# Side-chain substitutions in a minibinder against an actinomycete ATP-binding protein

The target is an ATP-binding protein from Actinomycetes.

Target sequence: MDSVLLGGEGRASDAGAPRAAAALCGDATCIAEARRLAAGFLTRVRTEHGLPVSDRAMDVTQLVVSELVTNARKYAAGPILMDLLVAGDTVEVAVWDSDPVLPVARAADPGRVGQHGLEIVLAVVQGFEARREPVGKRVIARIALLDGQGGDASAVRT

Starting minibinder sequence: MKLLKFLKESAGDSKKQQKLVLEFIQYFRSNLKKLLKFHEDSDDKGDDNKKEIKQLKKWIKEVDIMIKYFKKKVAQ

Predicted complex (target, then binder):
């Protein structure tokens, strides 16, 4: 997966907020692919844009991507679109699928395995929304890039 | 046609990405047609149902334009 797919085709160093997007195939490999894309994106945010990204944010973003893509695969056939954007001190993860049924309606079914995944996402993100769009469903999660031991405390010891 | 521009930029020049975007749009079209049939088969003759049918038909036309575009890109 190359970094130059969607929205981010311009010059990444000058165009403002870092962004990446991709279409993912709808088969069993797409979750691993989505995690790699998210990790690669955040690595570039660190190295090419010089923005701090905690190790926790790296892990949480991959977890969230995994859960959102898993959920999209349960309810939609075919490919999924994924969009990553740094906005202020957060990374926004957006996952699109081709099924207009909102995840809130499905989250009210306590017998479903996918429900626990969404609860995990809600426990770790700074914001979450799902909305129906004219061409599908978009689920957006925001993750703090500096969820650590005081963002201005450079003397944090482990 | 703001959505078409987004999808064109999403696919870029990668044939693999173009094929995936085309497939995504085709699944969306299938879901729109299912929804249209549901509303057309409904006994509800009210204005809200008529507006939904018109909207779904409009979206299917837009999606068909996108499918034609991406089929040409993939075939090149």
């Amino acid at each position: 997966m190359d970094s130059v797919l969607l929205g981010g085709e311009g010059r990444a160093s000058d165009a403002g907020a870092p962004r990446a997007a991709a279409a993912l195939c709808g088969d069993a490999t797409c979750i691993a692919e989505a995690r790699r894309l998210a990790a690669g994106f955040l690595t570039r945010v660190r190295t090419e844009h010089g923005l701090p990204v905690s190790d926790r944010a790296m892990d949480v973003t991959q977890l969230v991507v995994s859960e959102l893509v898993t959920n999209a695969r349960k309810y939609a056939a075919g490919p999924i679109l994924m969009d990553l954007l740094v906005a202020g001190d957060t990374v926004e993860v957006a996952v699109w699928d081709s099924d207009p049924v909102l995840p809130v309606a499905r989250a009210a079914d306590p017998g479903r395995v996918g429900q626990h995944g969404l609860e995990i996402v809600l426990a770790v993100v700074q914001g979450f929304e799902a909305r129906r769009e004219p061409v599908g469903k978009r689920v957006i999660a925001r993750i703090a890039l500096l969820d650590g031991q005081g963002g201005d405390a450079s003397a944090v010891r482990t | 046609m703001k959505l078409l521009k987004f999808l064109k930029e999403s696919a870029g020049d990668s044939k693999k990405q173009q094929k995936l975007v085309l497939e995504f749009i085709q699944y969306f079209r299938s879901n729109l047609k299912k929804l249209l049939k549901f509303h057309e088969d409904s006994d509800d003759k009210g204005d809200d149902n008529k507006k939904e049918i018109k909207q779904l038909k409009k979206w299917i036309k837009e999606v068909d334009i996108m499918i034609k575009y991406f089929k040409k890109k993939v075939a090149q």

All structures and binding effects described here are computed predictions, not measurements.

1. The first round makes the double substitution L3N/F24Y in the binder. L3, in helix 1, touches target V135, while F24, in helix 2, lies against target P79, L81, W96, D97 and S98. The result is a large predicted gain, and the variant becomes the parent sequence. N3 touches target P134 as well as V135. Y24 keeps the ring's contacts and adds hydrogen bonds to the target backbone at D97 and V135. Anchoring a packed ring through its hydroxyl is a plausible cause, although the two substitutions are not tested apart.

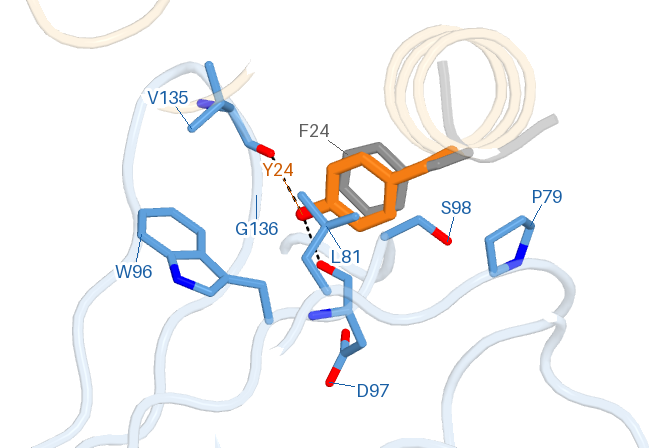
F24Y among target P79, L81, W96, D97, S98 and V135, with the old side chain gray, the new one orange and target residues blue. Each close-up shows one of several predicted models, with close polar atoms joined by dashes; the text follows the consensus of the predictions, so the two can differ.

2. W59N/V63Y alters helix 3, where W59 covers target R132, E133 and P134, and V63 grazes P134. A large predicted loss follows, and the parent sequence stays. The variant cannot be placed reliably on the target, so its contacts are unknown. Removing the broad indole surface, crowding the interface with tyrosine, or both could be responsible.

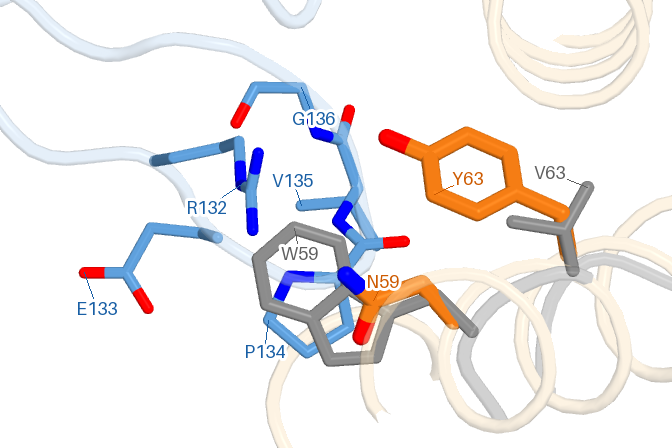
W59N/V63Y overlaid on the parent's pose, beside target R132 through G136.

3. N3S/F6W changes helix 1, where N3 touches target P134 and V135, and F6 rests on target L81, W96 and V135. The pair gives a predicted loss and is dropped. S3 retains only V135, while W6 keeps the phenylalanine's partners and adds target D83. The larger ring may fit poorly, or serine may be less suitable at position 3; this round cannot distinguish the two.

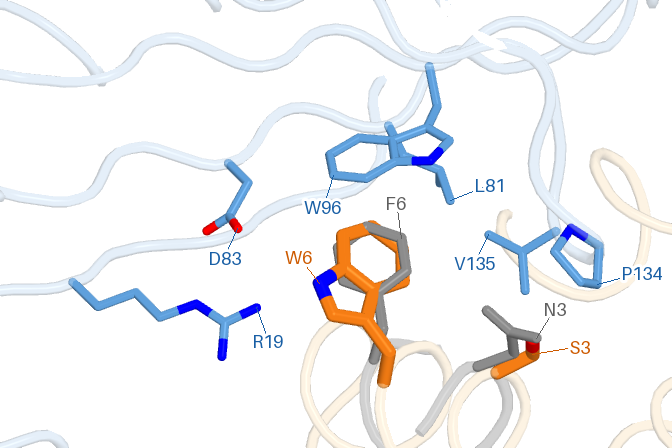
N3S/F6W with target R19, L81, D83, W96, P134 and V135.

4. N31W replaces a helix 2 asparagine that hydrogen-bonds to the backbone of target S98 and touches P100. The predicted loss is large, so N31 stays. Tryptophan lies against target D99 and P100 but lacks the hydrogen bond. This loop probably suits a compact polar group that can pair with its backbone better than it suits a bulky ring.

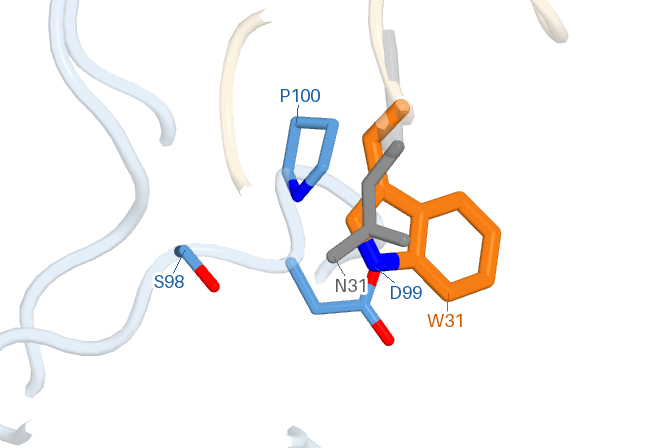
N31W beside target S98, D99 and P100.

5. D13Y falls in a binder loop, at an aspartate with no persistent target contact. It brings a large predicted loss and is set aside. No dependable bound arrangement emerges, and the parent's contacts do not explain the result. Aspartate often stabilizes turns and helix ends, so an effect on the binder's own shape is one possibility.

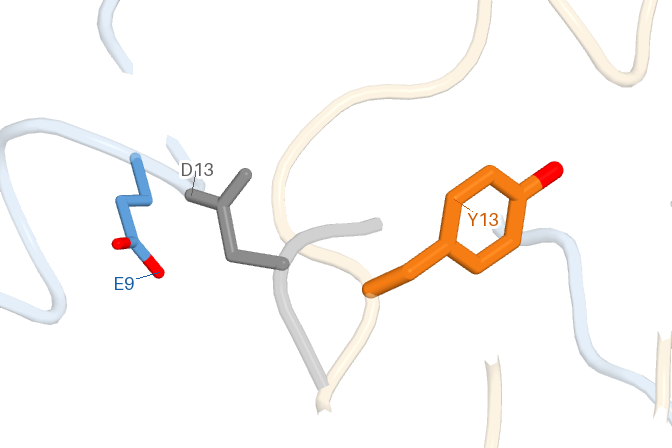
D13Y overlaid on the parent's pose, with target E9.

6. L20H changes a helix 2 leucine that sits against target A23, C25 and P79. The outcome is a large predicted loss, and leucine is retained. The modelled complex is too uncertain to assign new contacts. Because the leucine's partners are largely nonpolar, a flat, polar imidazole is likely a poor replacement for its branched hydrocarbon.

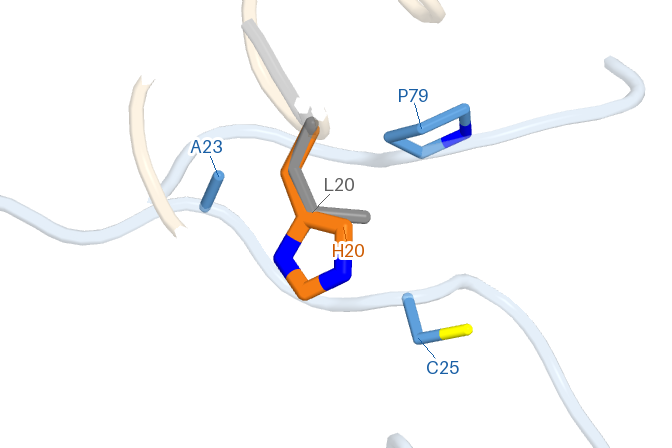
L20H overlaid on the parent's pose, with target A23, C25 and P79.

7. F28A removes a helix 2 ring that contacts target S98, P100, P134, V135 and G136. This yields a predicted gain, and A28 enters the parent sequence. Alanine touches only S98 and V135. Elsewhere, binder N3 gains hydrogen bonds to target E133 and the V135 backbone, while binder N31 gains one to target S98 and loses contact with P100. The ring may have kept neighboring groups from settling against these loops, despite its own extensive contacts.

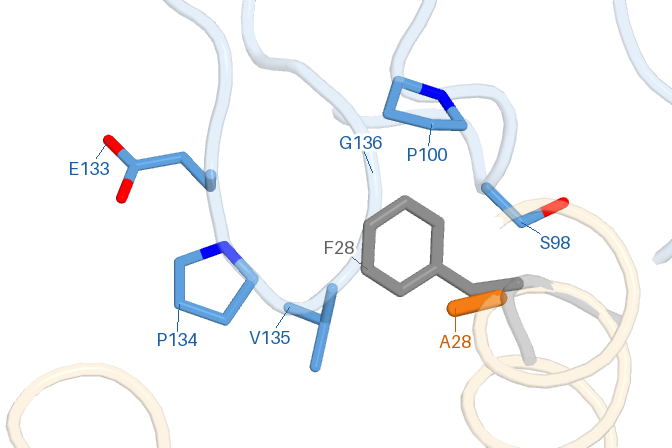
F28A with target S98, P100 and E133 through G136.

8. E52D shortens a helix 3 glutamate that forms a salt bridge with target R132. A predicted loss results, leaving the parent sequence unchanged. D52 makes no lasting target contact, and binder N3 loses its hydrogen bond to the target V135 backbone. With charge conserved, the likely issue is reach, since aspartate is one methylene shorter.

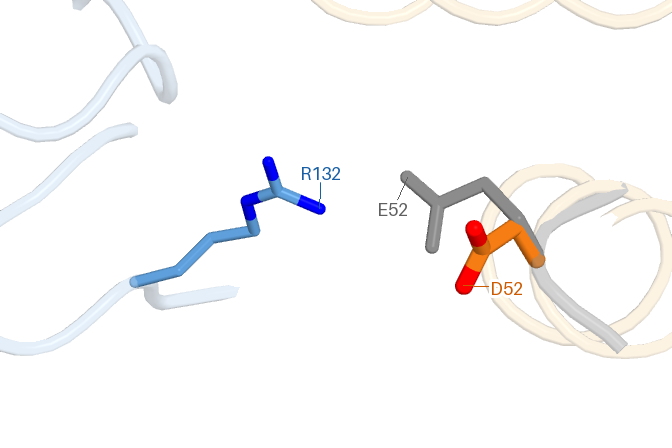
E52D and target R132.

9. N3A removes a helix 1 amide that touches target W96, P134 and V135 and hydrogen-bonds to E133 and the V135 backbone. Predicted binding is essentially unchanged, and the parent keeps N3. Alanine only brushes P134 and V135. The asparagine's hydrogen bonds therefore seem to add little net benefit, perhaps because water can satisfy the same groups about as well.

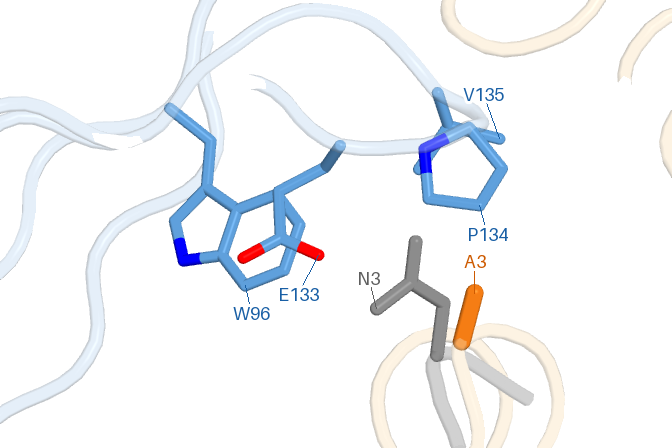
N3A with target W96, E133, P134 and V135.

10. V21I enlarges a helix 2 residue in marginal contact with target A23 and L81. The prediction shows neither gain nor loss, so V21 stays. Isoleucine touches the same pair just as lightly, suggesting that the added carbon fills no useful space. Binder F6 loses contact with target L81, and binder E9 loses its salt bridge to target R19, at no evident net cost.

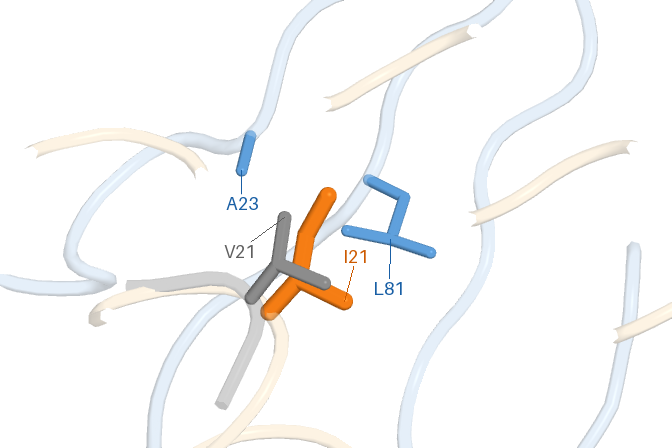
V21I near target A23 and L81.

11. Q17Y replaces a helix 2 glutamine that rests on target A23 and hydrogen-bonds to its backbone. The substitution is predicted to be neutral and is not carried forward. Y17 skims target A23 and E33 without that bond, and binder N3 loses its bond to the target V135 backbone. The glutamine's hydrogen bond appears dispensable, and the ring finds little to lie against.

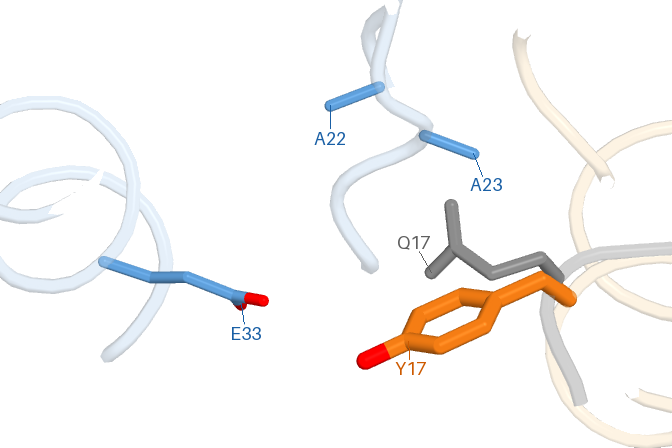
Q17Y with target A22, A23 and E33.

12. Y24I changes the helix 2 tyrosine that lies among target P79, L81, W96, D97, S98 and V135, hydrogen-bonded to the backbone of D97 and V135. The predicted loss is large, and Y24 remains. Isoleucine touches target P79, I80, L81 and S98 but forms neither bond. Binder N3 parts from target V135, and binder E9 from target R19. New contacts from binder S10, I25 and N31 do not compensate. A short, branched side chain probably cannot span this site and link its two loops as tyrosine does.

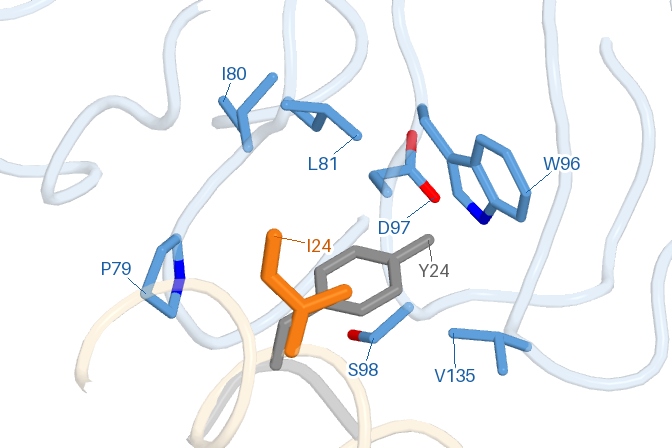
Y24I among target P79, I80, L81, W96, D97, S98 and V135.

13. W59Y exchanges the helix 3 aromatic that covers target R132, E133 and P134. Predicted binding holds about level, and the parent keeps W59. Tyrosine covers the same residues, while binder Q55 gains a hydrogen bond to target R132. Either ring seems able to supply a flat face for this stretch of the target.

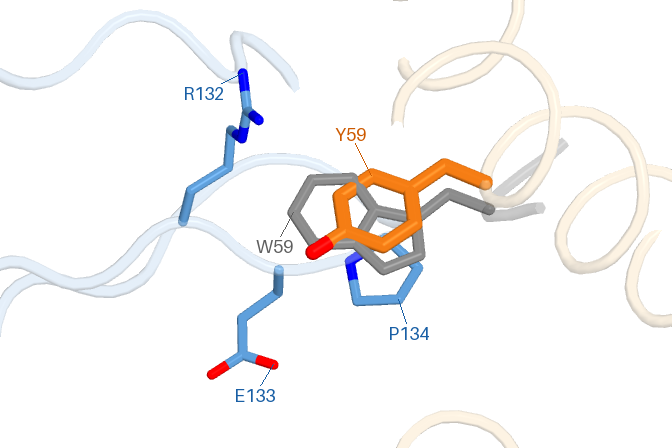
W59Y against target R132, E133 and P134.

14. F6I replaces the helix 1 ring that now contacts target A21, L81, D83 and W96. There is no appreciable predicted change, and F6 is kept. Of those partners, isoleucine retains only W96. A hydrophobic contact with that tryptophan may be enough here, or the position may simply contribute little.

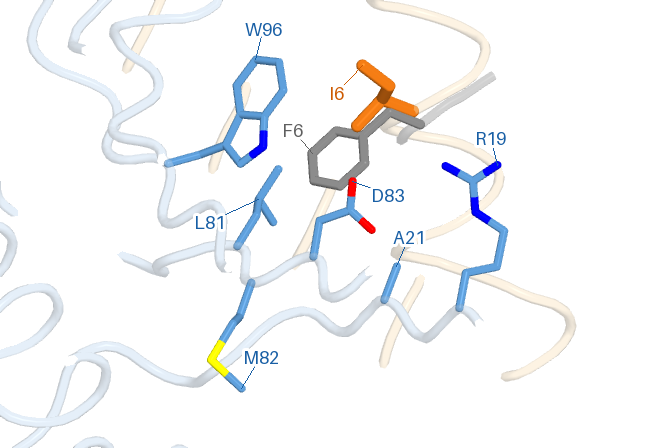
F6I with target R19, A21, L81, M82, D83 and W96.

15. L20S substitutes serine for the helix 2 leucine seated on target A23, C25 and P79. It causes a large predicted loss and is discarded. The binder's position on the target becomes uncertain, so no new contacts can be assigned. Serine and histidine differ greatly in size yet fare alike, which suggests that this patch needs the nonpolar bulk leucine provides.

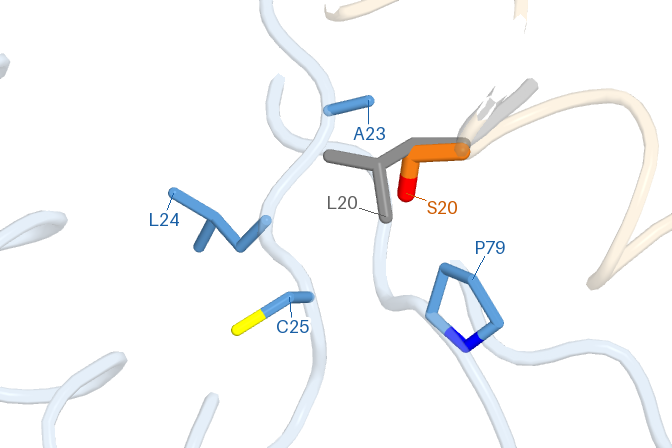
L20S overlaid on the parent's pose, with target A23, L24, C25 and P79.

16. S10L changes a helix 1 serine whose only target contact is A22. The round gives a predicted gain, and L10 joins the parent sequence. Leucine reaches across target A21, A22, A23 and L81, although binder F6 loses contact with L81 and binder E9 loses its salt bridge to target R19. Burying more of this nonpolar strand surface probably outweighs those losses.

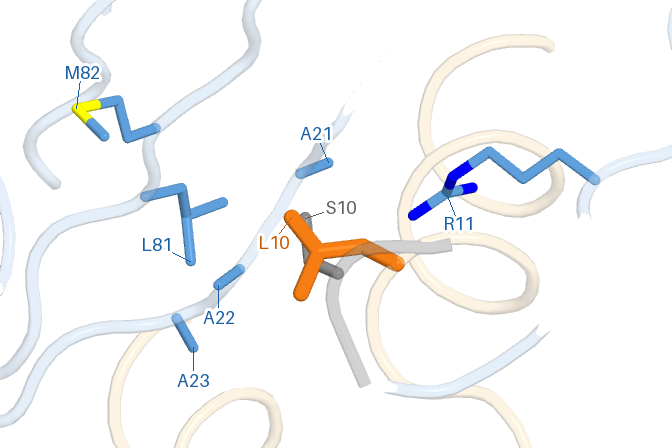
S10L with target R11, A21, A22, A23, L81 and M82.

17. Y27H alters a helix 2 tyrosine lying along target A77, G78 and P79. The predicted effect is negligible, and Y27 stays. Histidine keeps A77 and G78 but not P79, and binder N31 no longer packs against target S98. A smaller, more polar ring apparently covers this loop adequately.

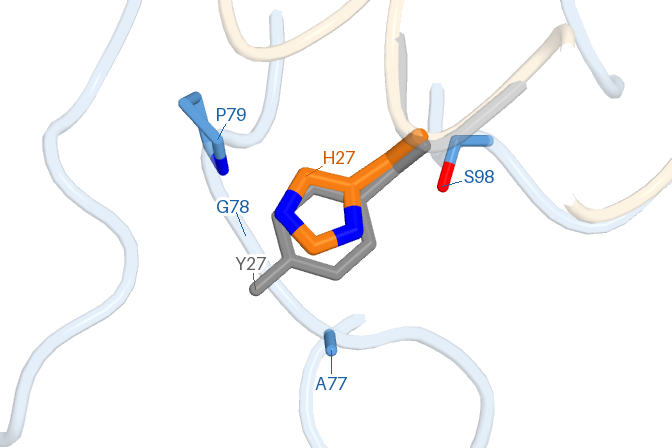
Y27H beside target A77, G78, P79 and S98.

18. L20Q/Y24K makes two substitutions in helix 2. L20 contacts target A23, C25 and P79, while Y24 sits among target P79, L81, W96 and S98 and bonds to the backbone of D97 and V135. Together they produce a large predicted loss, and the parent sequence stands. No trustworthy model of the complex results. Glutamine brings a polar amide to a nonpolar patch, and lysine replaces a packed ring with a flexible, charged chain; either or both could account for the loss.

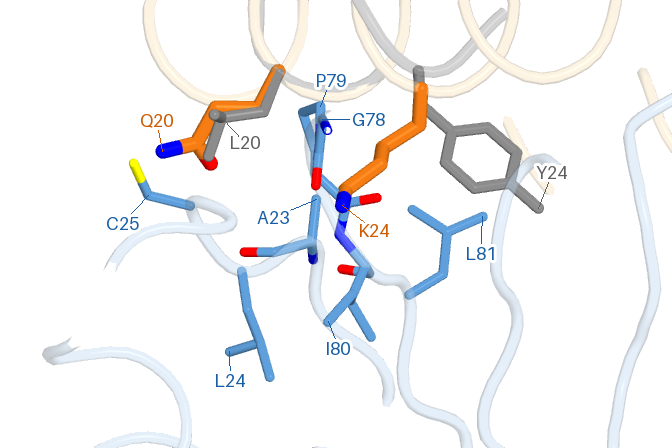
L20Q/Y24K overlaid on the parent's pose, with target A23 through C25 and G78 through L81.

The best design overall is the variant from round 16. It carries L3N/S10L/F24Y/F28A, shows a large predicted gain over the start, and has a confidently modelled interface.

Final sequence: MKNLKFLKELAGDSKKQQKLVLEYIQYARSNLKKLLKFHEDSDDKGDDNKKEIKQLKKWIKEVDIMIKYFKKKVAQ

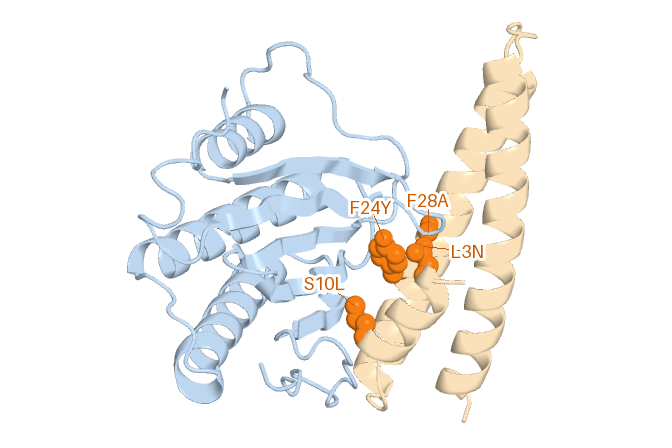
The whole final complex, with the target pale blue, the binder pale orange and the side chains that differ from the start as orange spheres.

The predictions favor an interface built around binder positions 20 and 24 in helix 2. Position 20 calls for a nonpolar side chain such as leucine against target A23, C25 and P79. Position 24 is best served, among the residues tried, by tyrosine, with its ring against target P79, L81 and W96 and its hydroxyl paired with the backbone of D97 and V135.

Around this center, the predictions favor leucine at binder position 10 to cover the target's nonpolar strands, a small residue at 28, and asparagine at 31 to hydrogen-bond with target S98. In helix 3, they favor glutamate at 52, long enough to reach target R132, and accept either tryptophan or tyrosine at 59. Binder positions 3, 6, 17, 21 and 27 each tolerate the single substitution tried there, even where contacts disappear.

The changes to avoid in the binder, on these predictions, are polar residues at 20, removal of the tyrosine ring at 24, bulky aromatics at 28 or 31, a shorter acid at 52, and tyrosine in place of the loop residue D13. The pairs W59N/V63Y and N3S/F6W are also disfavored, though neither loss can be assigned to a single substitution.